Client: The target is a DUF6641 family protein from Terasakiella, where DUF marks a domain of unknown function, and the chain used here may be only one domain of it. The binder is a nanobody, which meets its target mainly through three loops, CDR1 to CDR3. Both chains are numbered sequentially from their first residue.
Target sequence: MMMTYLEKLKLEKEQKMNNQSPFERAKTKLLVNLDKQLKAAEAMVKGEKHLVERFAFVKADDGSKVKTLVKRPVRKWYWRDATGLVRFAVRVRNKRLELAAGKTDIVVGDDKELPAAIGVVMDAVKAGELDEPIRLTV
Starting nanobody: EVQLVESGGGQVETGGSLRLSCQASGSVSLIQAMAWFRQRPGKEREFVATITIRDGRTTYGSSVKGRFTISRDNAKSTVYLQMNSLKPEDTAVYYCYAATYLNESWGQGTQVTVSS

Backbone model:
């Protein structure tokens, strides 16, 4: 029995592009932003800076503004409060995400614990534990 | 679930000293920091002092800095507040506080009264 011409080829199904729902895109973007927060926190613990690339309009010598790729610090989702504790809050569209009923802030006792806390949040997102509050942002 | 029990409150003259204790029980391994807050008559609850459990870093409210000292005994899951040079303005109910990652626990409070 002879093979057909097509049977001699390795056929693959169509690679789908842009098939993510608005929810899936928001979840993916959140994970990207959490990774930026993790890297910024890890750098801070080491006494180093973490810069990310983004476009900015920079004024040229002729007065025009040119879209330029620049390196800037990440906008931090963590801070030290008035009681001396480090807080971390997950943000979507610059709004704090509710992580549990009525709760937006994670309290981290020491700066050195911040990377681990961010890692736990990333795992929670991957496990679907924040799916409902993420859907509410879409 | 963390439970907190304060003790050591009472009445003392201006210039005197008291030592408050707060013992934690339950899920004590989850505690990131312990603190003291106080509520003076007719006022909102205000921050007094914090201590982090791992590194022992302390922070004080401006009205008590230099007079009060927070300390810990991690083996007993207990924090202390040494209050020296007490003033009538320090009269308040003092509350113990414990923070975990997403939760907080409060004690029932202990009365401190500083007489003139």
């Amino acid at each position: 029995m002879m093979m057909t011409y097509l049977e001699k080829l390795k056929l693959e199904k169509e690679q789908k592009m842009n098939n993510q729902s608005p929810f899936e895109r928001a979840k993916t973007k959140l994970l990207v932003n959490l990774d930026k927060q993790l890297k910024a926190a890890e750098a801070m613990v080491k006494g180093e800076k973490h810069l990310v690339e983004r476009f900015a309009f920079v004024k040229a010598d002729d007065g025009s503004k040119v879209k330029t790729l620049v390196k800037r610090p990440v906008r931090k989702w963590y801070w030290r409060d008035a009681t001396g504790l480090v807080r971390f809050a997950v943000r979507v569209r610059n709004k704090r995400l509710e992580l549990a009923a009525g709760k937006t802030d994670i309290v981290v006792g020491d700066d050195k614990e911040l990377p681990a806390a961010i890692g736990v949040v990333m795992d929670a997102v991957k496990a679907g534990e924040l799916d409902e509050p993420i859907r509410l942002t879409v | 679930e963390v439970q907190l029990v304060e003790s050591g409150g009472g009445q003392v003259e201006t210039g005197g000293s008291l030592r408050l204790s707060c013992q934690a029980s339950g899920s004590v391994s989850l505690i990131q920091a312990m603190a003291w807050f106080r509520q003076r008559p007719g006022k909102e609850r205000e921050f007094v002092a914090t201590i982090t459990i791992r590194d022992g870093r302390t922070t004080y409210g401006s009205s008590v800095k230099g007079r009060f000292t927070i300390s810990r005994d991690n083996a007993k899951s207990t924090v202390y507040l040494q209050m020296n040079s007490l003033k009538p303005e320090d009269t308040a109910v003092y509350y113990c506080y414990a923070a975990t990652y997403l939760n907080e626990s409060w004690g029932q409070g202990t009365q401190v009264t500083v007489s003139s």
What does the site on the target look like?

Consultant: It is a mixed surface. The target's strands supply R80, G84, L85, R87 and I106 to G109, its loops add A82, T83, L99, A100, K103, D105 and D110, and a helix brings E113, A116, A117 and V120. So greasy patches sit beside charges of both signs. Everything said here about structures and outcomes is computed; none of it has been measured, and whether any of these designs really binds is unknown.

Client: How does the starting nanobody sit there?

Consultant: In the model, its CDR3 lies along the target's I106 and V107, with L102 also reaching L99. Its CDR2 covers T83 to L85 and G109 to E113, with R54 paired to the target's E113. F47, from the framework, rests on the target's T83. This is the first current lead, and each step changes one residue of whichever design leads at the time.

Client: Start in CDR3, with Y101L. What does Y101 do beforehand?

Consultant: Y101 lies against the target's I106, and its backbone hydrogen-bonds with the backbone of V107. The replacement is strongly disfavored by the calculation, so the current lead stays. L101 has no reliable modelled placement, so its contacts can't be read. Leucine is greasy but lacks the aromatic ring, and that loss probably matters.

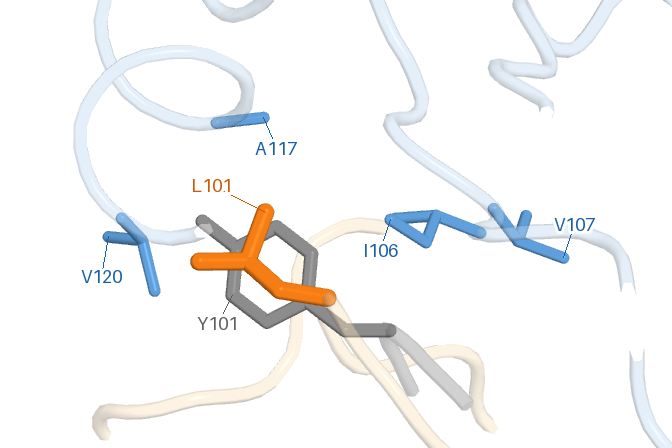
Y101L, with the old side chain in gray, the new one in orange, and the target's I106, V107, A117 and V120 in blue. Each close-up shows one of several predicted models, with close polar atoms joined by dashes; a bond that most other predictions lack is treated as absent in the text.

Client: Next door, what about L102A?

Consultant: L102 touches the target's L99 and I106, and its backbone hydrogen-bonds to K103. Alanine is predicted to diminish binding by a large margin, and L102 is kept. The model finds no dependable position for A102. A likely reason is size: alanine has much less greasy surface to offer L99 and I106.

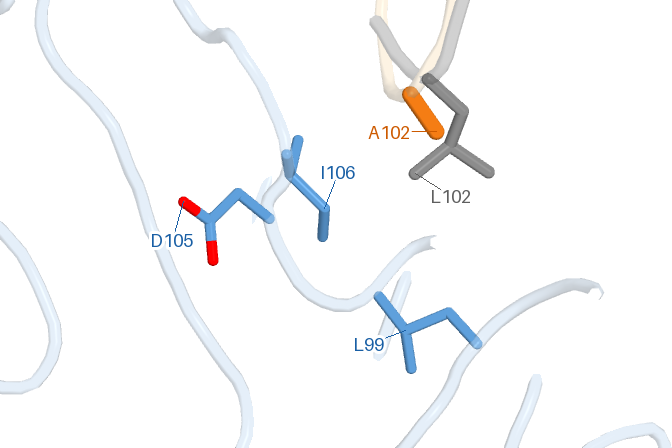
L102A beside the target's L99, D105 and I106.

Client: And N103W, one residue further along?

Consultant: N103 hydrogen-bonds to the target's K103, which happens to share its number. Here the replacement is favored by the calculation, and W103 joins the current lead. The hydrogen bond is gone, and W103 makes only light contact with the target's A100 and K103. The broad aromatic side chain may cover more of this edge than asparagine does, though such slight contacts don't fully explain the gain.

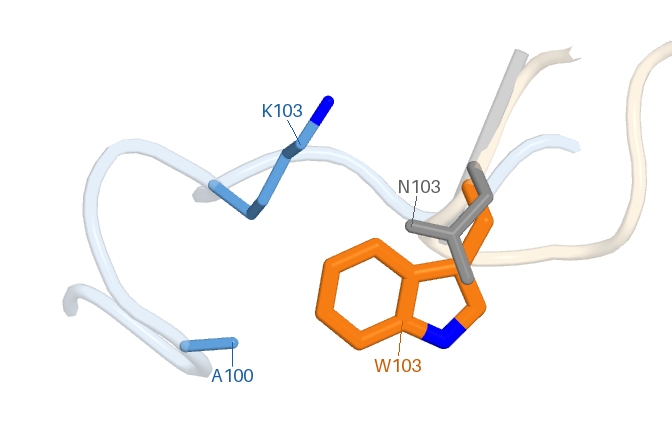
N103W beside the target's A100 and K103.

Client: With W103 in place, the next step returns to L102 and tries something bigger: L102Y.

Consultant: In the current lead, L102 still touches the target's L99 and I106. Tyrosine is strongly disfavored by the calculation, and the lead is unchanged. Y102 can't be placed with any assurance. Since alanine also does badly here, the inference is that the pocket limits size in both directions.

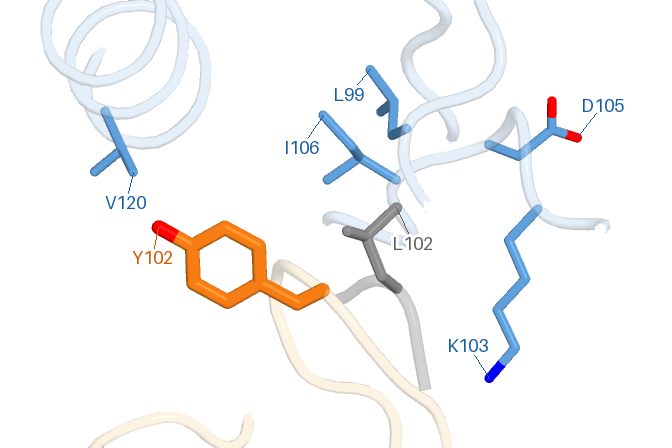
L102Y beside the target's L99, K103, D105, I106 and V120.

Client: Moving to CDR2, R54N takes away a positive charge. What is that charge doing?

Consultant: R54 forms a salt bridge with the target's E113 and lies against it. Without it, binding is predicted to diminish greatly, so R54 remains. N54 still hydrogen-bonds to E113, and the binder's Y101 gains a contact with the target's A117, yet neither makes up the difference. The probable cause is the lost charge pairing, since asparagine is neutral.

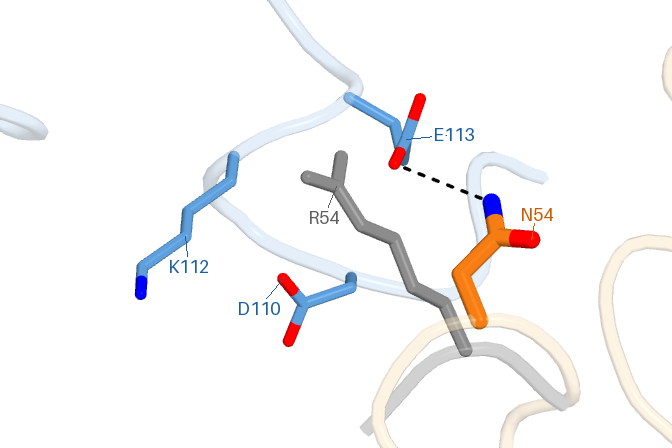
R54N beside the target's D110, K112 and E113.

Client: Back to Y101, this time keeping the ring: Y101F removes only the hydroxyl.

Consultant: The starting contacts are those described before, with the target's I106 and V107. Phenylalanine is disfavored by the calculation, plainly but less severely than leucine, and Y101 stays. F101 keeps both listed contacts, so they don't account for the drop. The hydroxyl, the only thing removed, seems to contribute something the contacts don't show.

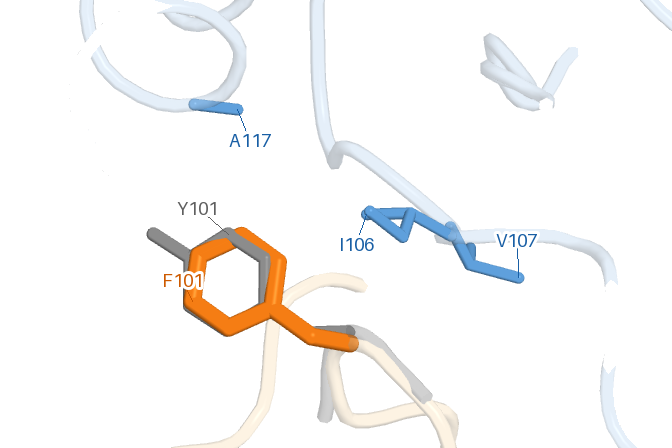
Y101F beside the target's I106, V107 and A117.

Client: T52S looks like a small change, one methyl group fewer.

Consultant: T52 hydrogen-bonds to the target's D110 and touches both G109 and D110. Small as it is, the replacement is predicted to diminish binding strongly, and T52 is retained. S52 gets no trustworthy placement. Serine keeps the hydroxyl, so the missing methyl is the likely culprit.

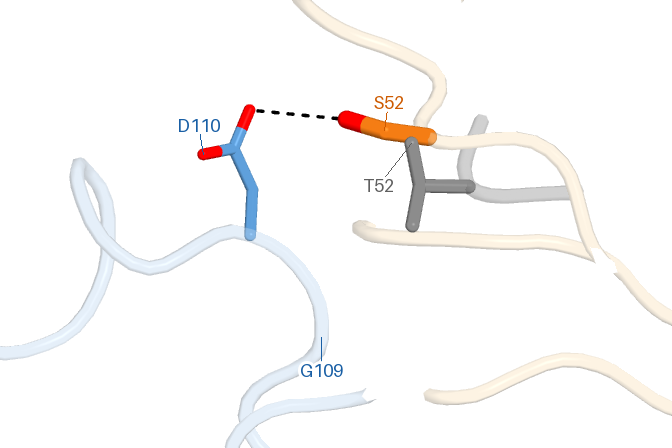
T52S beside the target's G109 and D110.

Client: What of R57K, which swaps one positive side chain for another?

Consultant: R57 has plenty to do: its side chain hydrogen-bonds to the backbone of the target's G84 and G109 and pairs with D110, although it also sits near the like-charged R80. Even so, the calculation is neutral on the replacement, and the current lead carries on with R57. K57 shows none of those favorable contacts, only the closeness to R80. Perhaps the retained positive charge is enough near D110, but the contacts alone would suggest a loss.

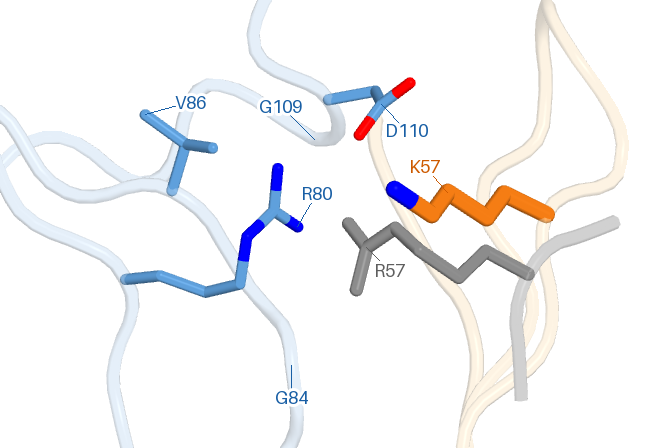
R57K beside the target's R80, G84, V86, G109 and D110.

Client: At the end of CDR3, E104L trades a negative charge for a greasy side chain.

Consultant: E104 only grazes the target's K103. Leucine is nevertheless strongly disfavored by the calculation, and E104 stays put. L104 has no pose worth interpreting. One plausible reason is that a negative charge suits the neighborhood of the positive K103, while leucine offers it nothing comparable.

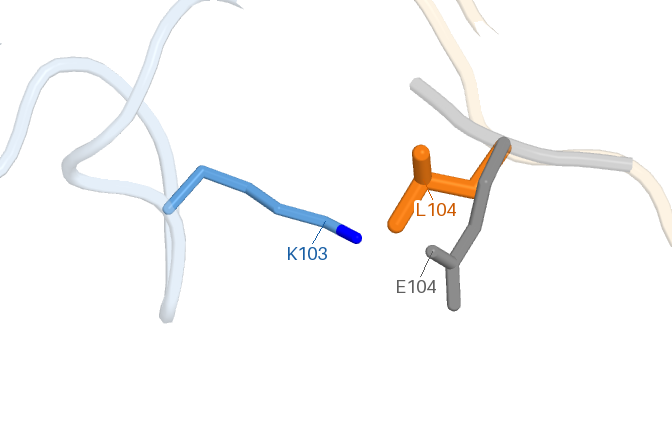
E104L, the variant laid onto the earlier design's pose, beside the target's K103.

Client: L102V is a gentler test of that leucine, then.

Consultant: The old contacts are again with the target's L99 and I106. Valine is predicted to diminish binding by a wide margin, and it is not carried forward. V102 still touches both residues, so the contact list doesn't explain the fall. The side chain is shorter than leucine, and may fill the space less well.

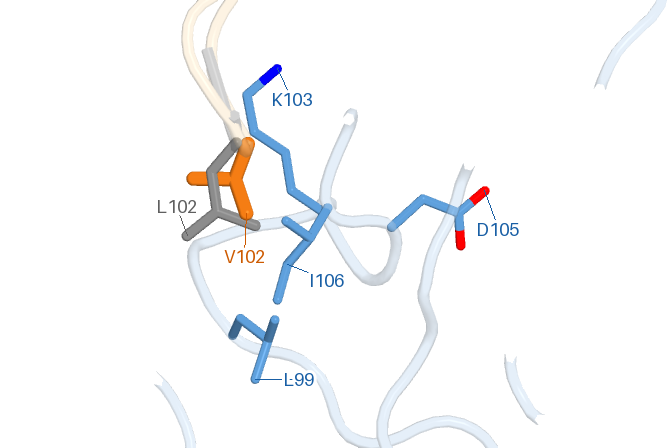
L102V beside the target's L99, K103, D105 and I106.

Client: Y97R sits at the start of CDR3. Does Y97 touch much?

Consultant: Very little, just a slight brush with the target's L85. The replacement is disfavored by the calculation, and Y97 is kept. R97 comes near the target's R87, and two positive charges close together should repel each other, which is the likely problem.

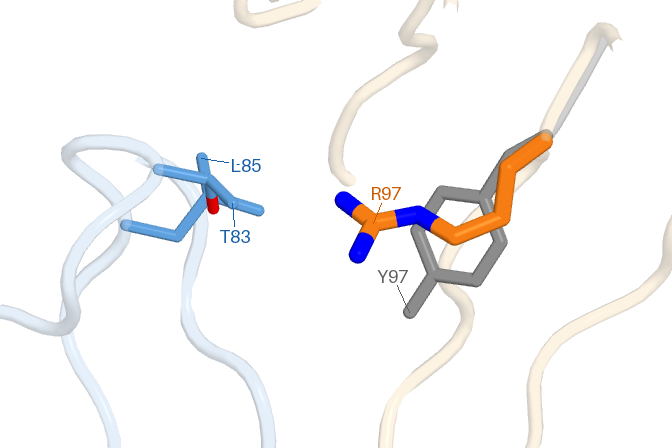
Y97R beside the target's T83 and L85.

Client: One more at L102: L102M, greasy and similar in bulk.

Consultant: L102 is still set against the target's L99 and I106. Methionine too is strongly disfavored by the calculation, leaving the lead as it was. M102 keeps both contacts, and Y101 gains one with the target's A117, while R57 loses its hydrogen bonds to the backbone of G84 and G109. With contacts at the position itself preserved, the likeliest reading is that leucine's particular shape matters, beyond greasiness or bulk.

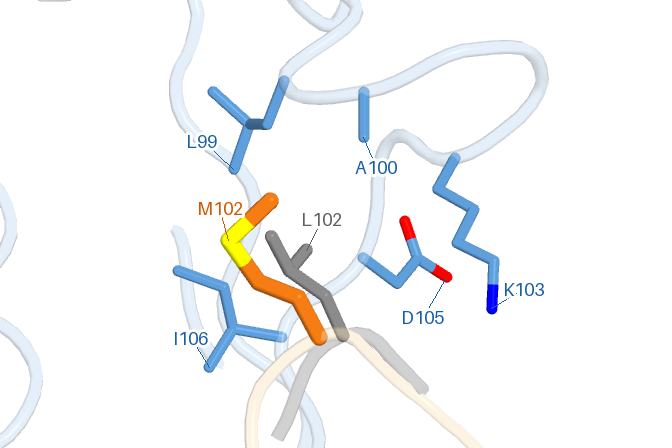
L102M beside the target's L99, A100, K103, D105 and I106.

Client: In CDR2, D55T removes a negative charge. What surrounds D55?

Consultant: The target's D110, mainly. D55 lies against it and its backbone hydrogen-bonds to it, but the two negative charges are close together. Threonine is favored by the calculation, and T55 enters the current lead alongside W103. T55 hydrogen-bonds to D110 and still touches it, while R57 loses its hydrogen bonds to the backbone of G84 and G109. Relief from the repulsion between like charges probably outweighs that loss.

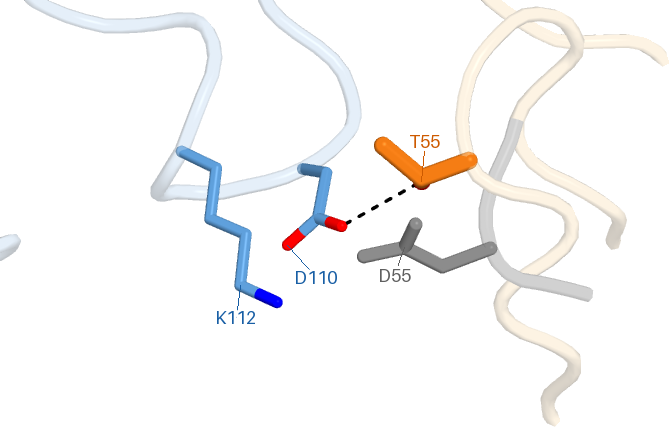
D55T beside the target's D110 and K112.

Client: L30S is in CDR1. Which target residue does L30 meet?

Consultant: None that holds steadily. Still, the replacement is predicted to boost binding, and S30 is carried forward with W103 and T55. S30 has no steady contact either. Elsewhere, R57 now lies against the target's D110 and Y101 reaches V120, while L102 loses its contact with I106. How a change at position 30 would cause those shifts is not clear from the contacts.

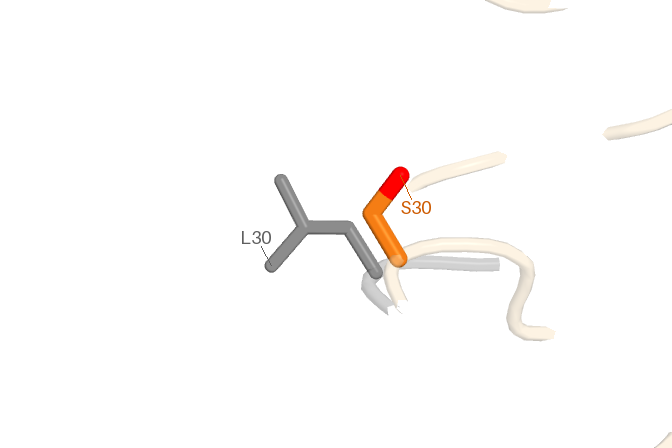
L30S, with no target residue close enough to be drawn.

Client: Y101 now has more neighbors. What happens with Y101I?

Consultant: Y101 touches the target's I106, A117 and V120, and keeps its backbone pairing with V107. Isoleucine is strongly disfavored by the calculation, so the tyrosine remains. I101 holds on to I106 and the V107 pairing but loses A117 and V120. Like leucine, it has no aromatic ring, and it probably covers too little of the helix.

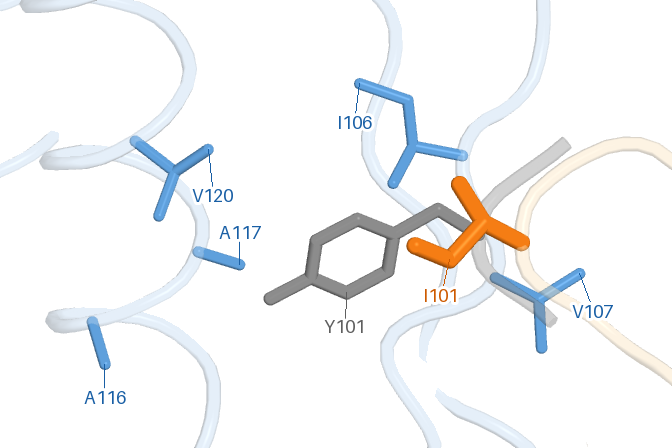
Y101I beside the target's I106, V107, A116, A117 and V120.

Client: Finally, T50H, in CDR2.

Consultant: The side chain of T50 hydrogen-bonds to the backbone of the target's T83, and it also touches L85. Histidine is predicted to diminish binding greatly, and T50 stays. H50 has no settled position in the model. Its larger ring may simply not fit where the small threonine does.

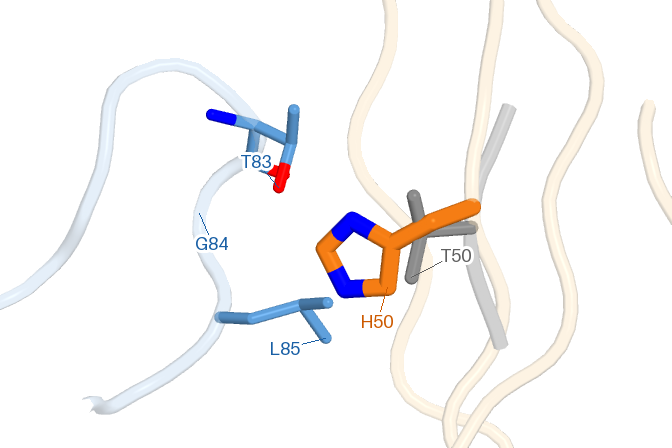
T50H beside the target's T83, G84 and L85.

Client: Which design leads at the end?

Consultant: The one carrying N103W, D55T and L30S together, strongly favored by the calculation over the starting nanobody.
Final nanobody: EVQLVESGGGQVETGGSLRLSCQASGSVSSIQAMAWFRQRPGKEREFVATITIRTGRTTYGSSVKGRFTISRDNAKSTVYLQMNSLKPEDTAVYYCYAATYLWESWGQGTQVTVSS

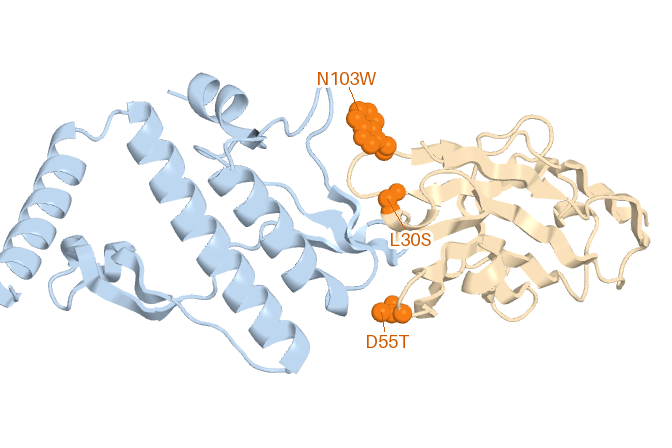
The whole final complex, with the target in pale blue, the binder in pale orange, and the side chains that differ from the start as orange spheres.

Client: So what does this target want from a binder?

Consultant: The predictions favor a CDR3 built around Y101 and L102. Facing the target's I106, A117 and V120, position 101 calls for an aromatic side chain, and tyrosine above phenylalanine; leucine and isoleucine fare much worse. Position 102, against L99, calls for leucine itself: alanine, valine, methionine and tyrosine all fall far behind, even when the contacts survive. At 103, a broad aromatic such as tryptophan is preferred to asparagine beside the target's A100 and K103.

Client: And CDR2?

Consultant: It favors small threonines at 50 and 52, facing the target's T83 and L85 and its G109 and D110. Position 54 wants a positive charge for E113, and hydrogen bonding alone is not enough there. At 57, arginine and lysine score alike, although that comparison predates T55 and S30. Position 55 does better with neutral threonine than with aspartate, next to the negative D110.

Client: What should a designer avoid?

Consultant: Like charges face to face, as with an arginine at 97 near the target's R87, or an aspartate at 55 near D110. Giving up the negative charge at 104 near K103 also looks costly, though only leucine is tried there. Serine at 30 is favored without a contact to explain it, so it is better treated as an observation than a rule. And a preserved contact is no guarantee: at 101 and 102, replacements that keep their listed contacts are still predicted to bind less well.